# Substitutions in a minibinder against invasion protein IalB

The target is invasion protein IalB from Tritonibacter scottomollicae.

Target sequence: MNILHKTLPSLALVMALAAPAAAQDVAASDTSNDGPDMTTSVYRDWTLRCQKAETGPAPLCEITQSLQQQENKQFIARLVVGTPQETDETHLLAQLPAGVWLQAAPKLRLEGGLDIDLTYTRCQQVCAATTSLSEAELDALRASTSPATLVFRIQAEQDLEFPISLQGFDQALAATH

Starting binder sequence: SPYFRVEVDGRVKESEEEFIEYLNERVKELKKQGKSIKEIYVDILSIAQKYNLEYLLALVDFN

All structures and binding outcomes described here are computed, not measured in an assay.

## 1. Q49→F

Against the starting design, the first baseline, the Q49→F variant loses on predicted affinity. Q49, in binder helix 2, hydrogen-bonds to target Q74 and the backbone of target F75. Phenylalanine gives up these bonds and instead meets K6, near the target's N-terminus. The amide's polar contacts seem worth more than anything the ring supplies.

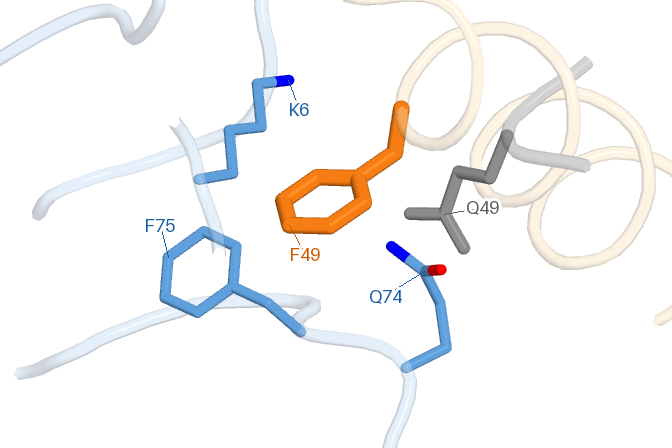
Q49→F with target K6, Q74 and F75, showing the old side chain in gray, the new in orange and target residues in blue. The close-ups each come from a single predicted structure, whose polar contacts are dashed; some don't hold up in repeat predictions, and the text doesn't count them.

## 2. Y41→F + V42→L

Introduced into the binder, Y41→F + V42→L improves the predicted affinity, and this variant becomes the baseline. Both positions lie in helix 2. Without its hydroxyl, residue 41 still rests against target P97, I154 and L160, though no longer F152. L42 keeps valine's target partners, Q69, I76 and F162, and its backbone hydrogen bond to Q74. Further along, binder N52, E54 and Y55 gain contacts with target Q125, while binder I37 loses target L160.

A less polar ring and a longer aliphatic side chain plausibly suit this largely hydrophobic surface, but their contributions cannot be separated.

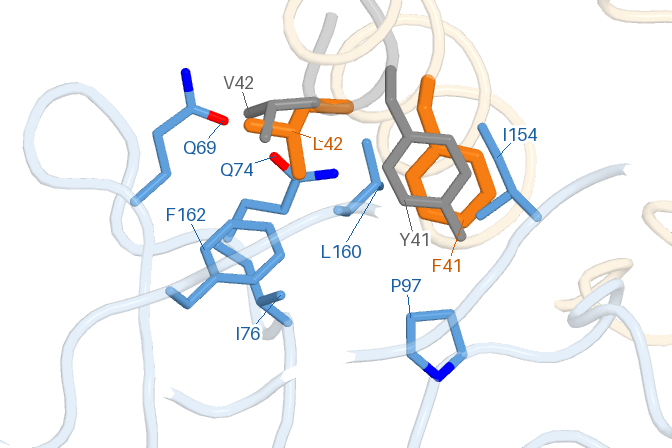
Y41→F + V42→L with target Q69, I76, P97, I154, L160 and F162.

## 3. E54→Y

When E54→Y is introduced, the modelled complex is weaker, so the baseline stands. In helix 3, tyrosine touches target Q125 as glutamate does, but a side-chain hydrogen bond replaces the backbone one. Binder N52 and Y55 also lose their backbone bonds to that glutamine. The bulky ring may disturb the whole segment's approach, a cost that a new backbone bond between binder L42 and target Q69 does not offset.

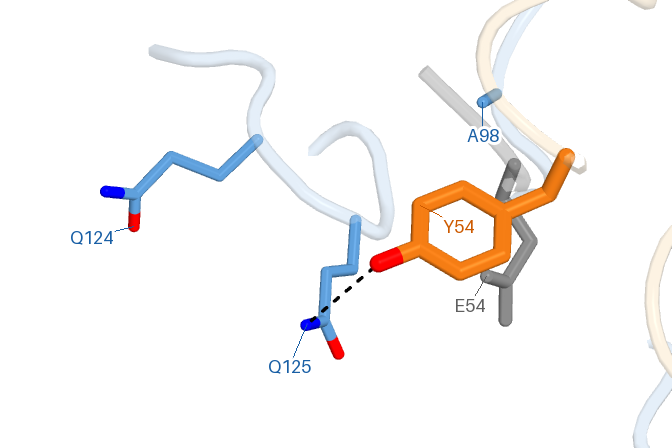
E54→Y with target A98, Q124 and Q125.

## 4. Q49→R + N52→K + E54→K + F62→L

Against the baseline, the Q49→R + N52→K + E54→K + F62→L variant loses heavily on predicted affinity and is set aside. Beforehand, binder Q49 bonds to the backbone of target F75, N52 and E54 engage target Q125, and F62 touches target Q155. The variant cannot be placed reliably on the target, so its contacts are unknown. Clustering positive charges where the binder makes hydrogen bonds may be harmful, but no single substitution can be blamed.

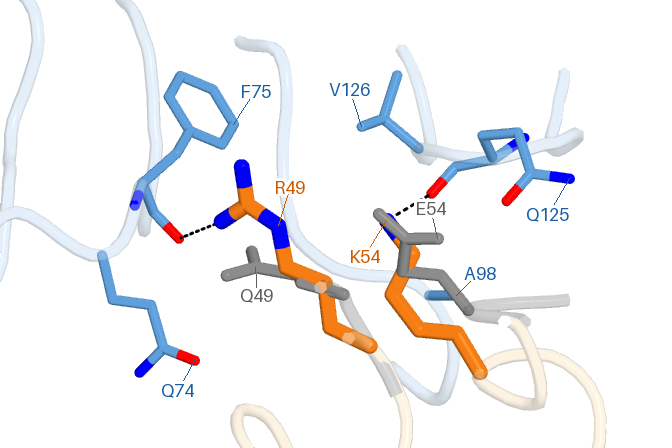
E54→K + Q49→R with target Q74, F75, A98, Q125 and V126.

## 5. Y55→Q + F62→L

Introduced together, Y55→Q + F62→L leaves the predicted affinity about the same, and the baseline is kept. Residue 55, in helix 3, retains its backbone hydrogen bond to target Q125, an interaction that needs no particular side chain. In the binder's C-terminal loop, residue 62 exchanges target Q155 for I154, and N63 gains a hydrogen bond to target Q155. Either both rings are dispensable in this setting or the effects cancel.

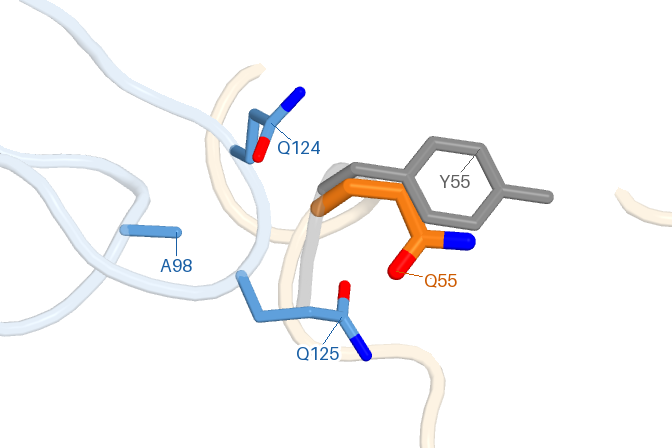
Y55→Q with target A98, Q124 and Q125.

## 6. L45→F + F62→S

When L45→F + F62→S is introduced, the complex is predicted to be far weaker, and neither substitution is retained. In the baseline, L45 of helix 2 sits against target P97 and F62 against target Q155. No dependable binding geometry emerges for the variant. Crowding at position 45 and lost surface at position 62 are both possible causes.

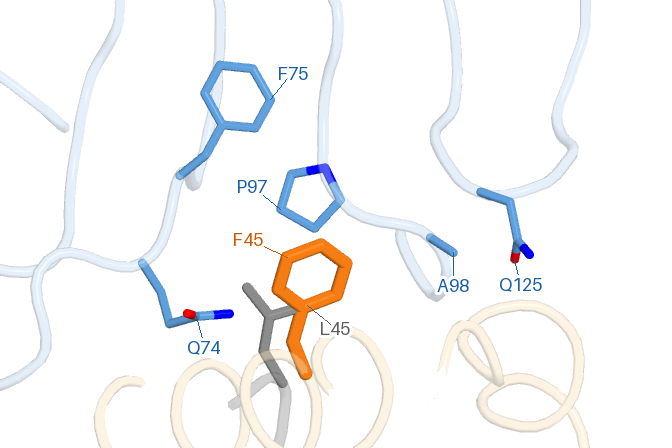
L45→F with target Q74, F75, P97, A98 and Q125.

## 7. F41→Y + L45→M + E54→K + A58→Y

The F41→Y + L45→M + E54→K + A58→Y variant falls far behind the baseline in computed affinity and is dropped. It alters F41 and L45, which share target P97, along with E54 beside target Q125 and A58 of helix 3, which only grazes target G99. The resulting complex is too uncertain to show whether the added hydroxyl, flexibility, positive charge or bulk is responsible.

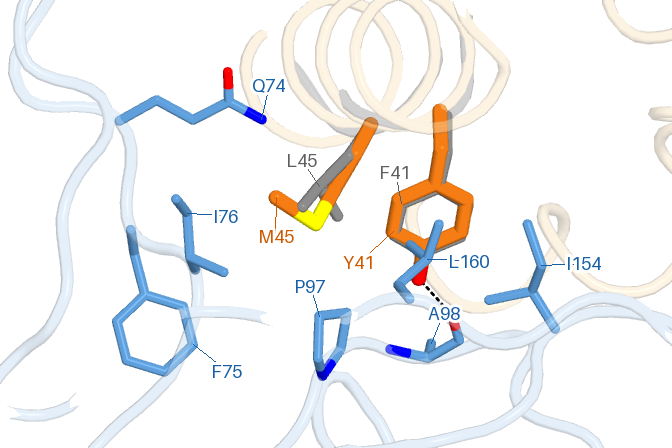
F41→Y + L45→M with target I76, P97, A98, I154 and L160.

## 8. Q49→L + E54→T

Introduced into the binder, Q49→L + E54→T severely compromises the predicted affinity, leaving the baseline unchanged. L49 touches target Q74, but its side chain cannot hydrogen-bond to the backbone of target F75. T54 bonds to the backbone of target Q125, while binder N52 and Y55 lose their backbone bonds to that residue. These losses echo trials 1 and 3, and their combination may explain the size of the decline.

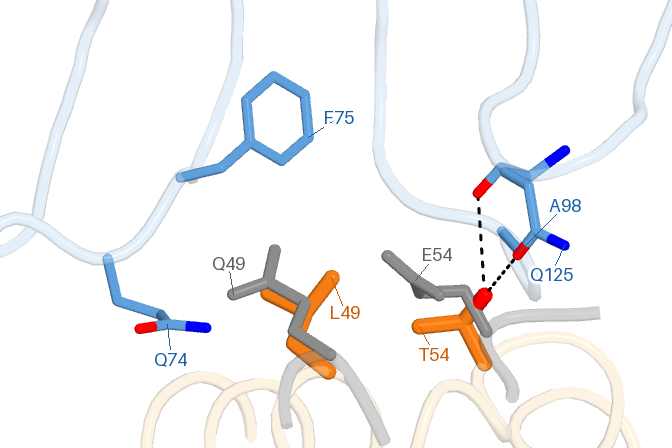
E54→T + Q49→L with target Q74, F75, A98 and Q125.

## 9. I37→L + K50→N + N52→G + F62→Y

When I37→L + K50→N + N52→G + F62→Y is introduced, the modelled complex is tighter, and all four substitutions enter the baseline. In helix 2, L37 adds target Q155 and L160 to isoleucine's partners, I154 and Q158. N50 hydrogen-bonds to target Q74, where lysine has no lasting contact, and Y62 spans target I154 as well as Q155. In the loop, G52 gives up asparagine's bonds to target Q125.

The binder also shifts, bringing F41 against target F162 and L45 against target I76. Broader hydrophobic contact probably helps, although the gain belongs to the set as a whole.

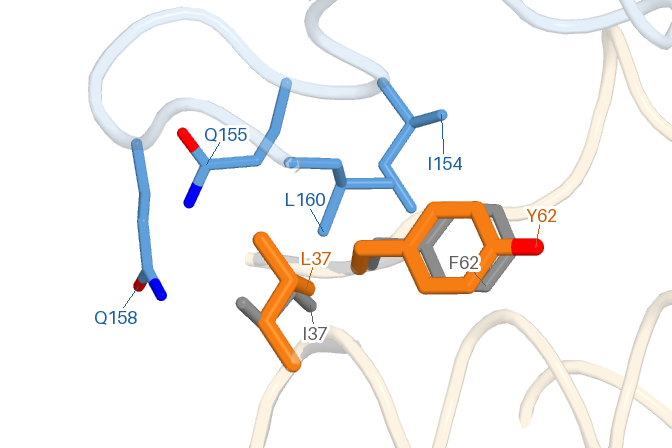
I37→L + F62→Y with target I154, Q155, Q158 and L160, the old binder superimposed on the new pose.

## 10. L37→V + Y62→R

Against the new baseline, the L37→V + Y62→R variant loses by a wide margin on predicted affinity and is discarded. The shorter V37 reaches only target I154, losing Q155, Q158 and L160. R62 replaces ring contacts with hydrogen bonds to the backbone of target G99 and I154. The binder moves, and F41 parts from target F162. The new polar bonds apparently fail to compensate for the lost packing.

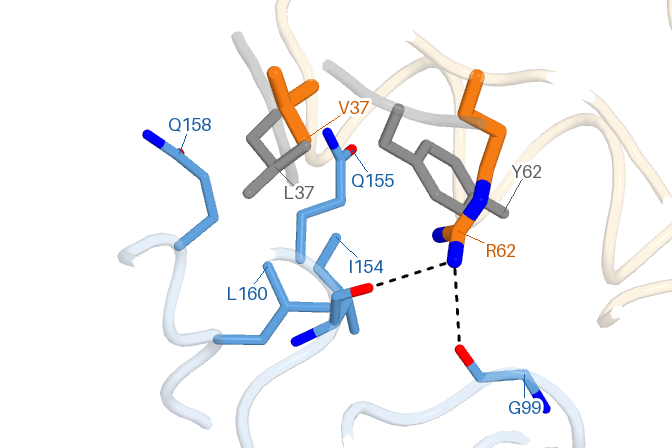
L37→V + Y62→R with target G99, I154, Q155, Q158 and L160.

## 11. L42→T

Introduced alone, L42→T lowers the expected affinity and is not adopted. Leucine fits against target Q69, I76 and F162 and makes a backbone hydrogen bond to Q69. Threonine merely brushes target Q69, Q74 and F162. This isolated change suggests that position 42 needs a nonpolar side chain with enough reach, and threonine's lower helix propensity may add to the cost.

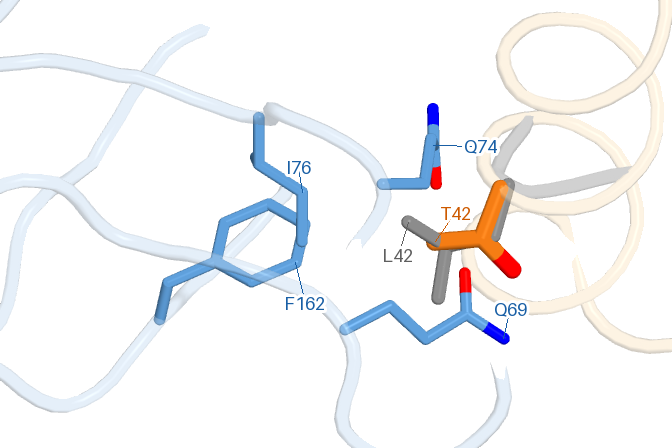
L42→T with target Q69, Q74, I76 and F162.

## 12. S1→D + Y3→D + V6→L + S46→F

When S1→D + Y3→D + V6→L + S46→F is introduced, the computed complex is much weaker, and the baseline stays. Binder positions 1 and 3, in a loop, and 6, in strand 1, have no persistent target contact before or after. In helix 2, S46 lies lightly against target Q69, N72 and Q74, whereas F46 presses on Q74. The binder shifts, and N50 loses its hydrogen bond to that glutamine. A large ring may crowd this polar patch, though the other substitutions could act through the binder's fold.

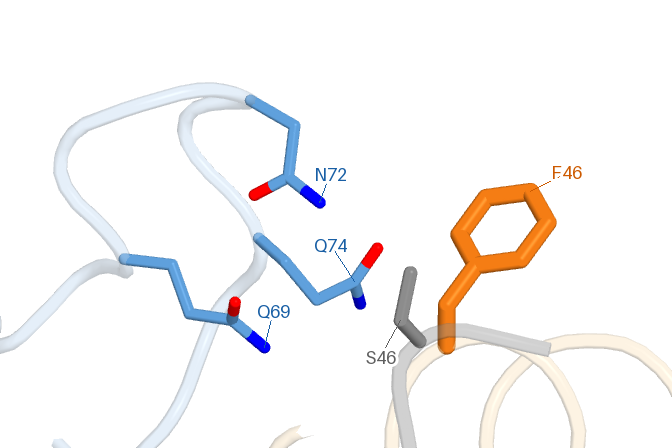
S46→F with target Q69, N72 and Q74.

## 13. Y62→L

Against the baseline, the Y62→L variant loses on predicted affinity, so tyrosine remains. Leucine keeps target I154 but not Q155. The effect extends to helix 2, where L37 loses target L160 and F41 loses target F152 and F162, although K38 picks up L160. Tyrosine may therefore help seat that helix. Leucine is tolerated in trial 5, but there it replaces phenylalanine, alongside another substitution and before the binder's shift in trial 9.

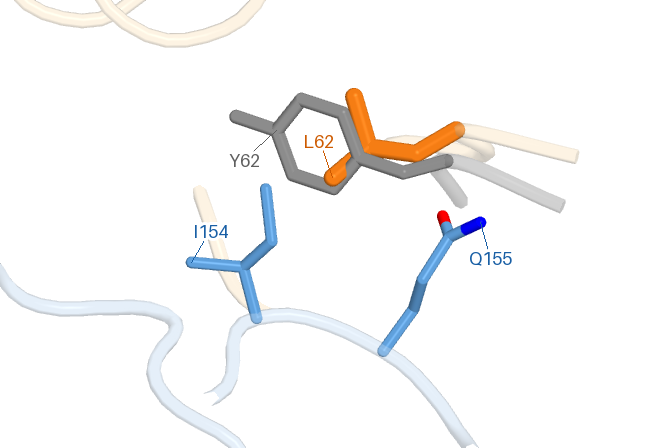
Y62→L with target I154 and Q155.

## 14. L42→S + Y55→L

Introduced into the binder, L42→S + Y55→L sharply reduces the predicted affinity and is not carried forward. Baseline L42 lies against target Q69, I76 and F162, while Y55 only skims target A98 and Q124. The variant has no trustworthy placement from which to read contacts. A penalty for small, polar serine would agree with trial 11, but a contribution from position 55 cannot be excluded.

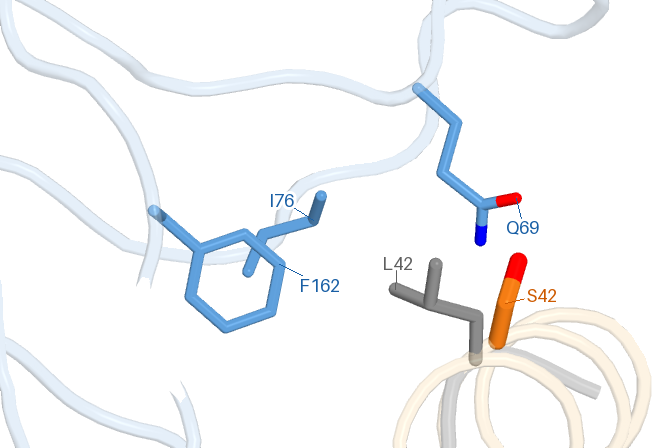
L42→S with target Q69, I76 and F162, the variant superimposed on the earlier design's pose.

## 15. L37→R + L45→P

When L37→R + L45→P is introduced, the complex is expected to be far weaker, and both leucines are kept. L37 normally covers target I154, Q155, Q158 and L160, and L45 covers target I76 and P97. The variant's position on the target is unresolved, so any explanation rests on general chemistry. Arginine brings charge to a partly hydrophobic patch, and proline is likely to disrupt helix 2.

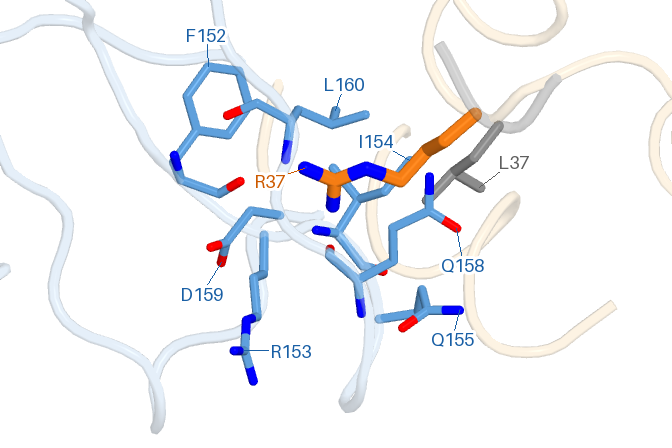
L37→R with target F152, I154, Q155, Q158 and L160, the variant superimposed on the earlier design's pose.

## 16. E54→L

Against the baseline, the E54→L variant wins on predicted affinity and takes its place. By this stage, E54 makes only glancing contact with target A98 and Q125. L54 settles against Q125 and forms a backbone hydrogen bond to it, as does binder G52. Leucine seems to offer nonpolar surface while letting the neighbouring backbone approach. Tyrosine and threonine, tried on an earlier baseline, are instead accompanied by the loss of such backbone bonds.

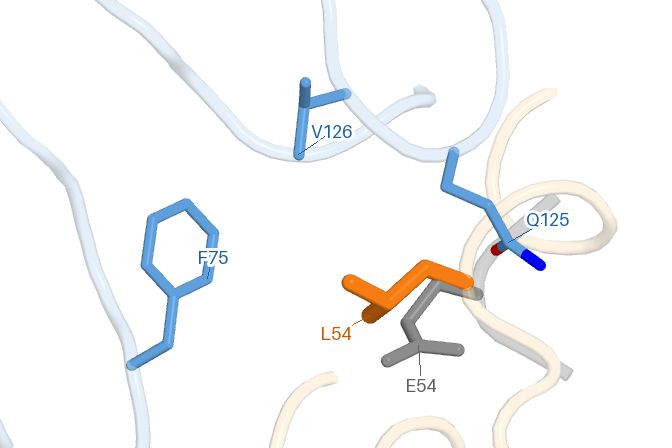
E54→L with target F75, Q125 and V126.

## 17. F41→Y + Q49→E

Introduced into the binder, F41→Y + Q49→E greatly compromises the predicted affinity, and the baseline holds. Y41 keeps target F152, I154 and L160 but loses P97 and F162. E49 hydrogen-bonds to target Q74 but loses glutamine's bond to the backbone of target F75, and binder S46 loses its bond to target Q74. The hydroxyl may suit the hydrophobic patch poorly, and a carboxylate cannot donate a hydrogen bond as an amide can. Either change, or both, could account for the decline.

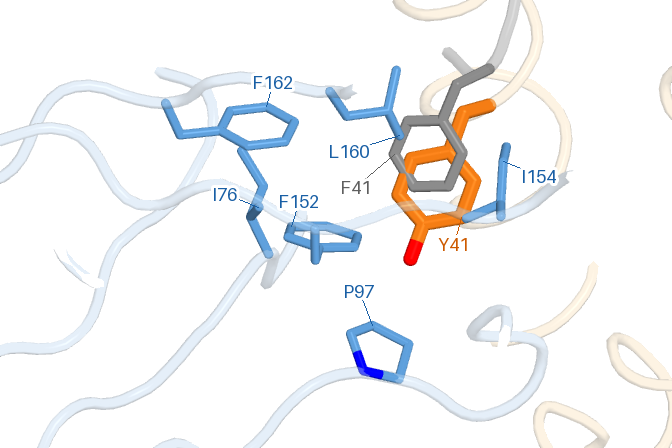
F41→Y with target I76, P97, F152, I154, L160 and F162.

## The final design and the target's preferences

The best design is that of trial 16, with far better predicted binding than the start. It carries I37→L + Y41→F + V42→L + K50→N + N52→G + E54→L + F62→Y.

Final binder sequence: SPYFRVEVDGRVKESEEEFIEYLNERVKELKKQGKSLKEIFLDILSIAQNYGLLYLLALVDYN

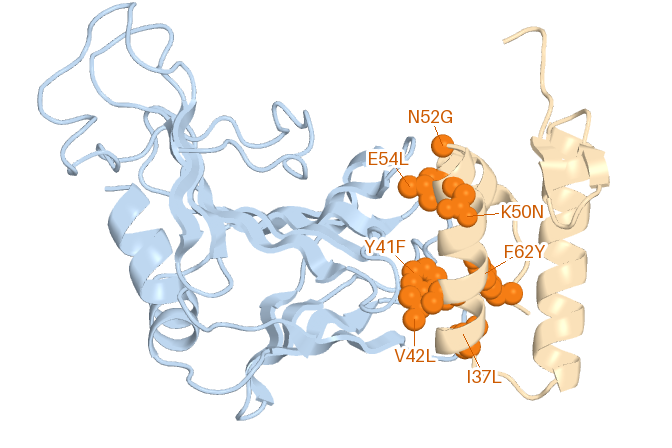
The final complex, with the target in pale blue, the binder in pale orange and side chains that differ from the start as orange spheres.

The predictions favor a hydrophobic face on binder helix 2, with leucines at 37, 42 and 45 and phenylalanine at 41 covering target I76, P97, F152, I154, L160 and F162. Of these positions, only 42 is tested alone. Binder K38, never varied, adds a hydrogen bond to the backbone of target E161.

Further along the helix, they favor neutral polar side chains: glutamine at 49 for the backbone of target F75, and serine at 46 and asparagine at 50 for target Q74. On the flanks, they favor leucine at 54, where the surrounding binder backbone bonds to target Q125, and tyrosine at 62 against target I154.

They disfavor small polar residues at 42, phenylalanine at 49, tyrosine at 54 and leucine in place of tyrosine at 62. With less certainty, because these changes come only in combinations, they also argue against a shorter or charged residue at 37, a hydroxyl at 41, proline within helix 2, a bulky ring at 45 or 46, and any other replacement tried for the glutamine at 49.